# Side-chain swaps in an antibody against an EfeO-type cupredoxin-like protein

The target is an EfeO-type cupredoxin-like domain-containing protein from Alphaproteobacteria.

Target sequence, whose residues carry no prefix: MSVVALAVVLAAAGSARADLSSTIRIVLQKGRHYDPTNLFLRRGDTITLVNGDDSAVHHAFIEADRFAFDAGDQEPGKQATLTLKEPGDFIIQCGIHPKMKLTLHVQ

Starting antibody Fv, numbered sequentially along its heavy (H:) and light (L:) chains: VH: QVQLQESGAGLVKPSETLSLTCGVAGGSISGYTWSWIRQPPGKGLEWIGEIRSRRTVSYNPSLKSRVTISVDTSKSQFSLKLSSVTAADTAVYYCARLDELPEDGIGFAYWGQGTLVTVSS VL: DIQMTQSPSILSASVGDRVTITCRASQSIDDDLAWYQQKPGKAPTLVIYDATKLHSGVPSRFSGTESGTEFTLTISSLQPDDFATYYCQQLQNIPRTFGQGTKLEIK

This is the structural model for those sequences.
Amino acid sequence: MSVVALAVVLAAAGSARADLSSTIRIVLQKGRHYDPTNLFLRRGDTITLVNGDDSAVHHAFIEADRFAFDAGDQEPGKQATLTLKEPGDFIIQCGIHPKMKLTLHVQ
Amino acid sequence: QVQLQESGAGLVKPSETLSLTCGVAGGSISGYTWSWIRQPPGKGLEWIGEIRSRRTVSYNPSLKSRVTISVDTSKSQFSLKLSSVTAADTAVYYCARLDELPEDGIGFAYWGQGTLVTVSS
Amino acid sequence: DIQMTQSPSILSASVGDRVTITCRASQSIDDDLAWYQQKPGKAPTLVIYDATKLHSGVPSRFSGTESGTEFTLTISSLQPDDFATYYCQQLQNIPRTFGQGTKLEIK
Repeated sequence: MSVVALAVVLAAAGSARADLSSTIRIVLQKGRHYDPTNLFLRRGDTITLVNGDDSAVHHAFIEADRFAFDAGDQEPGKQATLTLKEPGDFIIQCGIHPKMKLTLHVQ
Repeated sequence: QVQLQESGAGLVKPSETLSLTCGVAGGSISGYTWSWIRQPPGKGLEWIGEIRSRRTVSYNPSLKSRVTISVDTSKSQFSLKLSSVTAADTAVYYCARLDELPEDGIGFAYWGQGTLVTVSS
Repeated sequence: DIQMTQSPSILSASVGDRVTITCRASQSIDDDLAWYQQKPGKAPTLVIYDATKLHSGVPSRFSGTESGTEFTLTISSLQPDDFATYYCQQLQNIPRTFGQGTKLEIK
């Protein structure tokens, strides 16, 4: 039994360290879609991609001029993290499902 | 209209590396998924793997330890290397493009003509 | 891996016949199924995508259906050009597995 439930970590307000002021955003990969399909972030924010499908494999990636990200093959329940260090707009795609796209707007 | 053409040696010795290149003409290589698919003589089709970008590849788990797919955008080519070959790797090798089709569809709409690779002493 | 089981392996028919080829997926693949036609010595050509959608240039006598994990390719009135081997392929997951093929032969 390797089903990984979506874990939401709620940090206490007001006393958070710098890494807790960096919002952790959960992105669900399911049904050939990212949820959400747009995220507004600041530099230093981390997103966690979760394959929420029962059987489908995903492969999140970014190919940008200044950096690349590749989650590898993501079996059901697998998580991958990405910390955004560059401002700009970036598109997370899927190497297996060409229609899947998520736009990151990083300030 | 995009055209795909496989090239490479048609005879490979056992234990050596099979190496093929697919030339892409009449279209952009960037922004598409490019696949290798093989067919042993008289048998069915087997998906080997595919490449979306230089870093984004997916392989058939049955071949993953022996296969490398790469792309060279400046030459409009992508390639297949399959190491440690045996007679079981004798097949016609196709390159193909995975297309985005109307109404959010997908399918392999463009194929090369195929090239036979024989693994023999 | 998702297994795709085609039936029959060989189908003998005459010009003008209505023929149906079946493909069953070992698990749900939604509509991520393609049908291909292959003639001897040639590459496969796309006939149907997304289980039911006719690829451009394919004659309207070809059609596809989907019911759960069972998919069909039907040729309503067989023409001489239709004698070939037909393959289904699932496109939901890697490896993108093909059925074993159905050889459609002249009776």

All structures and binding outcomes here are computed predictions, untested by experiment.

## L:D30->E

The swap L:D30->E is expected to enhance affinity, and this variant becomes the working design. The aspartate, in CDR-L1, has no steady partner, whereas glutamate forms a salt bridge with target R32 and lies against H33, hydrogen-bonding to it. The extra methylene probably brings the same negative charge within reach.

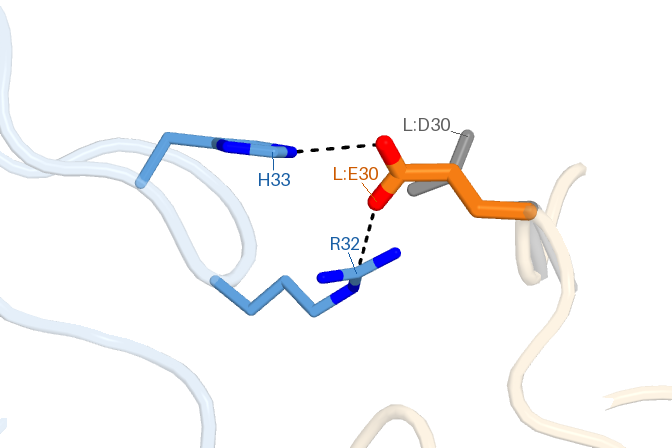
L:D30->E beside target R32 and H33, with the old side chain in gray, the new one in orange and target residues in blue. The close-ups each come from a single predicted structure, whose polar contacts are dashed; the text follows the consensus of the predictions, so the two can differ.

## H:I106->A

H:I106->A gives a poorer predicted binder. In CDR-H3, isoleucine rests against target loop residues P98 and K99, and alanine loses that contact. New contacts from H:E100 and L:N93 apparently cannot make up for the missing nonpolar surface, so isoleucine stays.

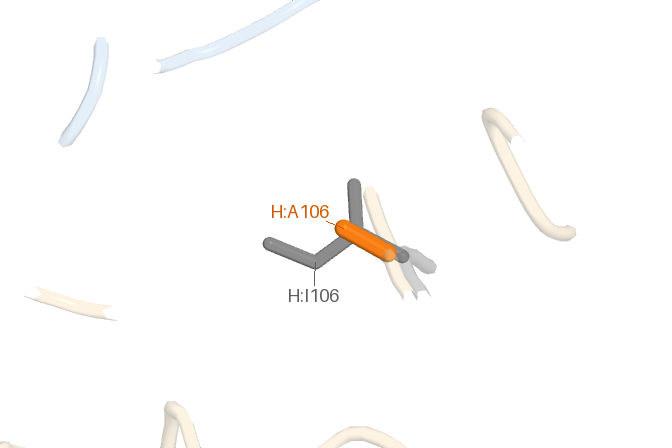
H:I106->A, with no target residue near enough to draw.

## L:N93->A

L:N93->A is expected to hurt and is set aside. The CDR-L3 asparagine sits against target A56, while alanine makes no lasting contact. Trimming the side chain seems to remove a useful fit against this target loop.

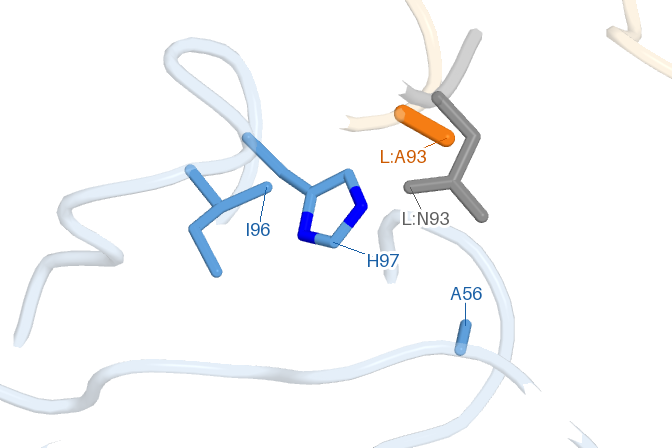
L:N93->A with target A56, I96 and H97.

## L:I94->V

L:I94->V is predicted to stabilize the complex and joins the working design. Either side chain at this CDR-L3 position meets target I96, so the local contacts do not explain the gain. Elsewhere, H:R55 acquires a salt bridge with D70, perhaps because the smaller valine lets the antibody settle differently.

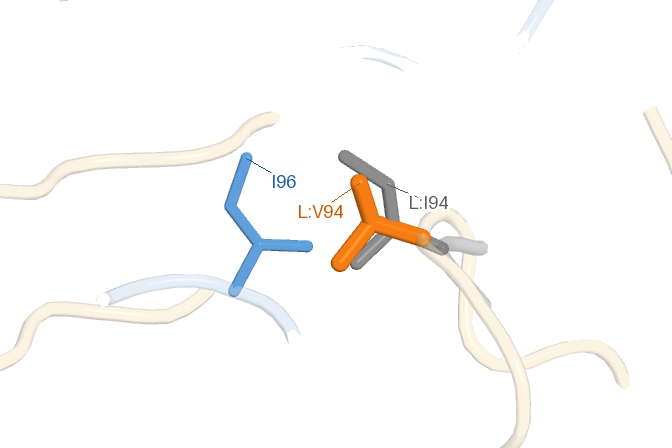
L:I94->V next to target I96.

## H:S58->E

With H:S58->E, the antibody is expected to be a much weaker binder. The CDR-H2 serine only grazes target I96. Glutamate leans on I96 and hydrogen-bonds to H59, but also brings its negative charge close to D73, and the H:R55 salt bridge with D70 disappears. Repulsion plausibly outweighs the added contacts, and serine is kept.

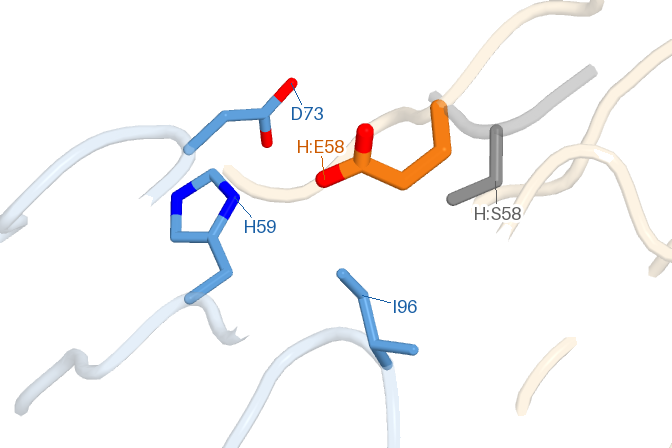
H:S58->E among target H59, D73 and I96.

## L:E30->I

L:E30->I is expected to reduce affinity sharply. Isoleucine can neither pair with the charge of target R32 nor hydrogen-bond to H33 as glutamate does, and it finds no other steady partner. The antibody also shifts on the target, suggesting that glutamate helps hold it in place.

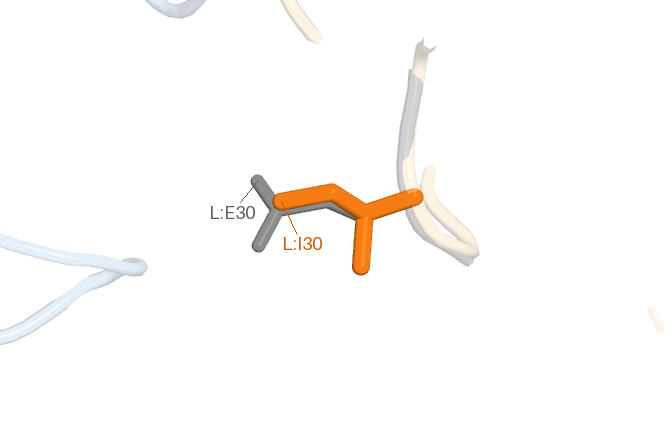
L:E30->I, with no target residue close enough to show.

## H:T56->S/L:E30->N

The pair H:T56->S/L:E30->N makes a far poorer predicted binder, and neither swap is kept. In CDR-H2, threonine lies against target H59 and G95; serine instead touches F61 and hydrogen-bonds to the G95 backbone. Asparagine loses glutamate's hold on R32 and H33, and the binding position changes. The missing charge is a likely contributor, but this variant cannot separate the swaps.

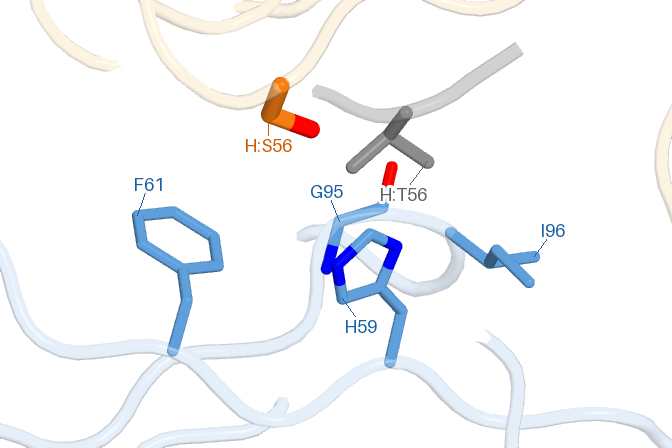
H:T56->S with target H59, F61, G95 and I96.

## L:E30->R

L:E30->R is predicted to destabilize the complex greatly. Arginine gives up target R32 and H33 and forms a salt bridge with D53 as the antibody moves. A positive side chain is presumably unwelcome beside R32, and the new pairing does not appear to repay the loss.

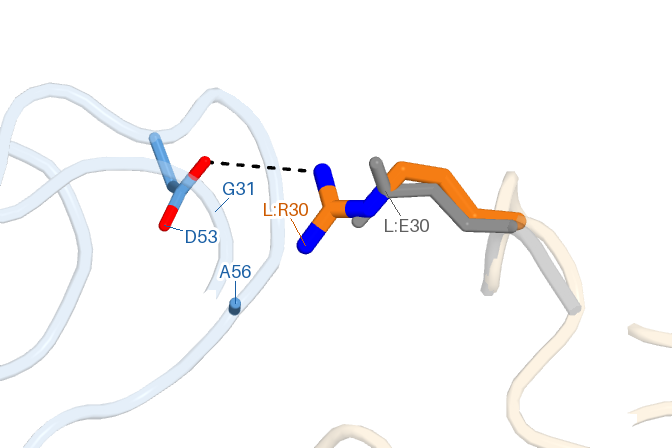
L:E30->R with target G31, D53 and A56.

## L:E30->L

L:E30->L is expected to hurt badly, so glutamate remains. Leucine keeps none of the contacts with target R32 and H33, and the antibody again repositions. As with isoleucine, hydrocarbon bulk seems a poor substitute for a carboxylate at this polar patch.

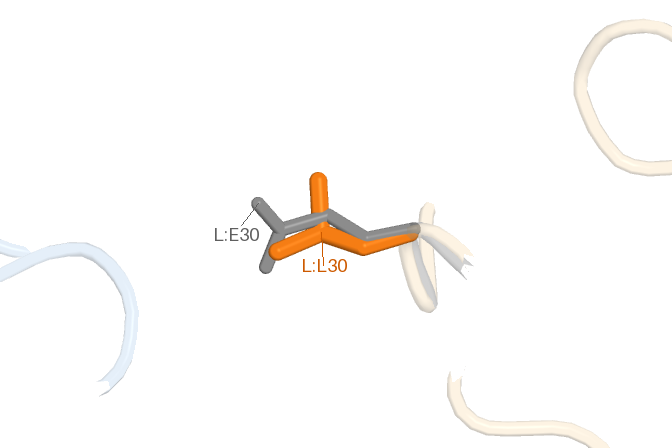
L:E30->L, with no target residue within drawing range.

## H:T56->Y

H:T56->Y is expected to give a weaker binder and is dropped. Tyrosine retains threonine's contacts with target H59 and G95 and adds F61. However, the antibody shifts, breaking the salt bridges from H:R55 to D70 and from L:E30 to R32. The ring may be too large to fit without disturbing the wider interface.

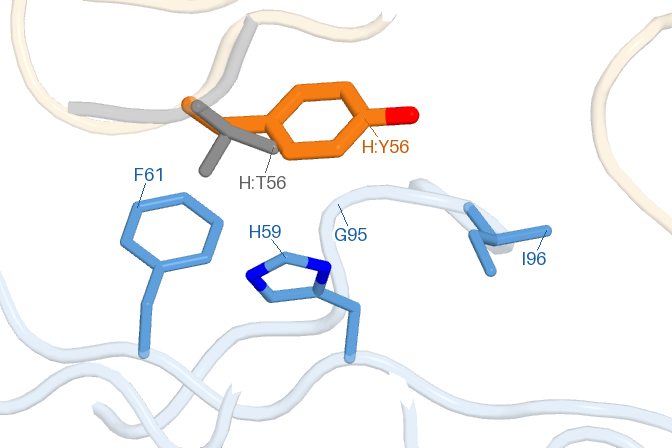
H:T56->Y beside target H59, F61, G95 and I96.

## H:I106->A with L:V94 in place

Applied to the working design that now carries L:V94, H:I106->A is expected to reduce affinity severely. Alanine again loses target P98 and K99, but this time the antibody also moves, and L:E30 no longer pairs with R32. The cost of a swap can evidently depend on the surrounding sequence. Isoleucine is retained.

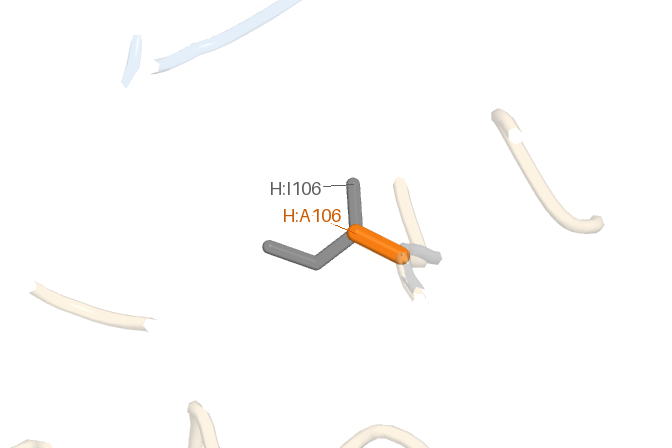
H:I106->A, with the target too distant for any residue to appear.

## H:T56->I/L:Q92->N

H:T56->I/L:Q92->N yields a better predicted binder, and both swaps enter the working design. Isoleucine keeps target H59 and G95 and reaches F61, while H:R52 gains a hydrogen bond to Q93. In CDR-L3, glutamine only brushes G31, R32 and H97, and asparagine stays similarly marginal near R32 and H97. A compact hydrophobic group against F61 is a tempting explanation, though neither swap is tested alone.

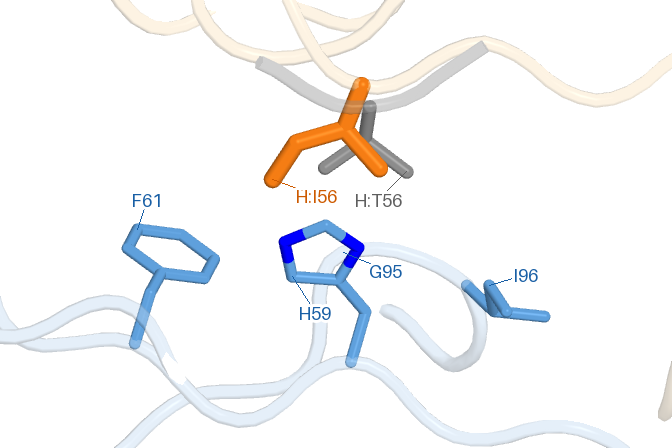
H:T56->I amid target H59, F61, G95 and I96.

## L:E30->Q

L:E30->Q is predicted to be strongly destabilizing. Glutamine has nearly the shape of glutamate, yet it lets go of target R32 and H33 and merely skims G31. This is the clearest sign that the position needs negative charge as well as length, and the working design keeps glutamate.

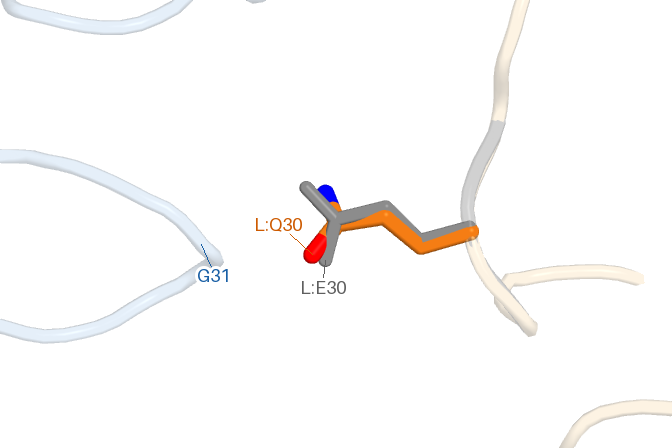
L:E30->Q near target G31.

## L:V94->R

Affinity is expected to fall with L:V94->R. Arginine preserves valine's contact with target I96 and adds a salt bridge to D73, but H:I56 leaves G95 and L:N93 loses a hydrogen bond to H97. Since valine also outperforms isoleucine, this spot probably suits a small side chain. Valine stays.

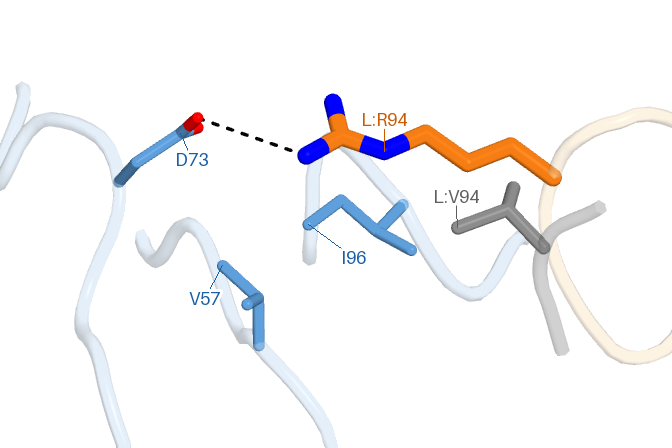
L:V94->R with target V57, D73 and I96.

## H:R52->H

H:R52->H produces a poorer predicted binder and is not carried forward. The CDR-H2 arginine touches target G95 and hydrogen-bonds to Q93 and the C94 backbone. Histidine nestles against F61 and G95 without those bonds, likely because it is too short. The salt bridge from H:E100 to K101 also goes.

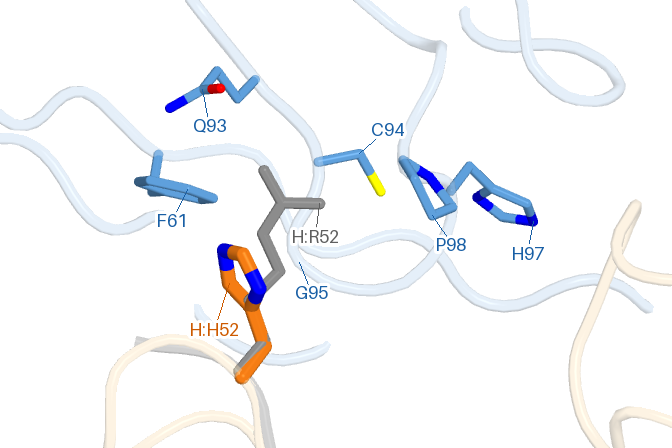
H:R52->H with target F61, Q93, C94, G95, H97 and P98.

## L:D31->Y

L:D31->Y is predicted to destabilize the complex, so aspartate remains. This CDR-L1 residue forms salt bridges with target R32 and K99, whereas tyrosine has no consistent contact. Its neighbors suffer too, as L:E30 loses H33 and L:D32 no longer lies against K99. The acidic residues of this loop may support one another's placement.

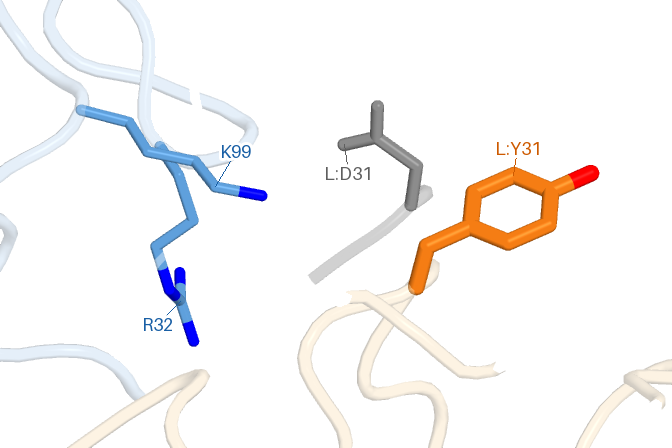
L:D31->Y beside target R32 and K99.

## H:I56->N/L:E30->D

Together, H:I56->N/L:E30->D are expected to hurt, leaving the working design unchanged. Asparagine holds on to target H59 but loses F61 and G95. Aspartate pairs with R32 in this model but misses H33. Either the lost nonpolar contact or the shorter reach could be responsible, or both.

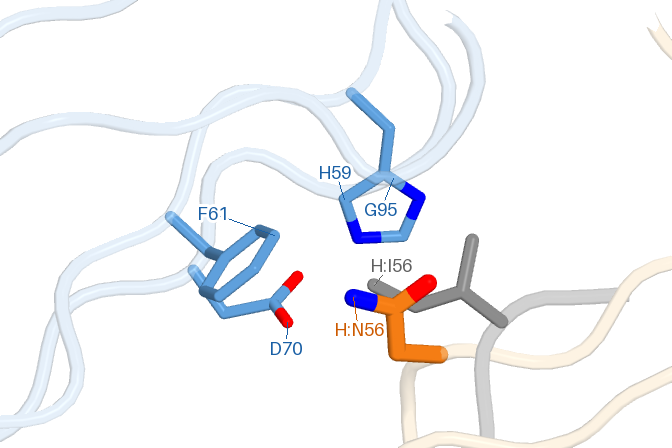
H:I56->N with target H59, F61, D70 and G95.

## The final design: L:D30->E/L:I94->V/H:T56->I/L:Q92->N

The best design overall carries these four swaps and is expected to be a much stronger binder than the starting antibody.

Final sequence: VH: QVQLQESGAGLVKPSETLSLTCGVAGGSISGYTWSWIRQPPGKGLEWIGEIRSRRIVSYNPSLKSRVTISVDTSKSQFSLKLSSVTAADTAVYYCARLDELPEDGIGFAYWGQGTLVTVSS VL: DIQMTQSPSILSASVGDRVTITCRASQSIEDDLAWYQQKPGKAPTLVIYDATKLHSGVPSRFSGTESGTEFTLTISSLQPDDFATYYCQQLNNVPRTFGQGTKLEIK

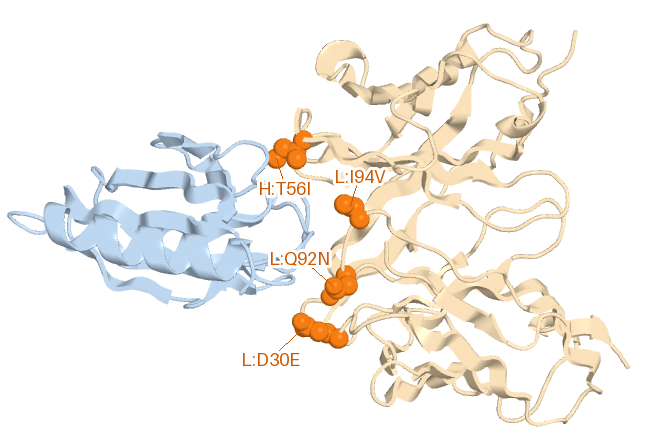
The whole final complex, with the target in pale blue, the antibody in pale orange and side chains that differ from the start as orange spheres.

## What this target wants from a binder

The predictions favor an acidic light-chain surface facing target R32 and K99, supplied by L:E30, L:D31, L:D32 and L:D50. The preference is sharpest at L:30, where glutamate seems to combine the charge for R32 with the reach for H33.

They also favor well-sized aliphatic side chains: H:I106 against P98 and K99, L:V94 against I96, and probably H:I56 against H59, F61 and G95, although its benefit appears only alongside L:N92. Among polar residues, arginine is preferred at H:52, reaching Q93 and the C94 backbone, and asparagine at L:93, bonding to H97. In the final model, H:R55 also pairs with E63 and D70, H:E100 pairs with K101, H:L98 touches P98 and L:R96 bonds to the I96 backbone, though no swap tests these positions.

The predictions argue against removing the negative charge at L:30 or L:31, placing an acid at H:58 near D73, trimming H:I106 or L:N93 to alanine, and putting a bulky residue at H:56 or L:94. A new local contact tends to be favored only when the rest of the interface holds.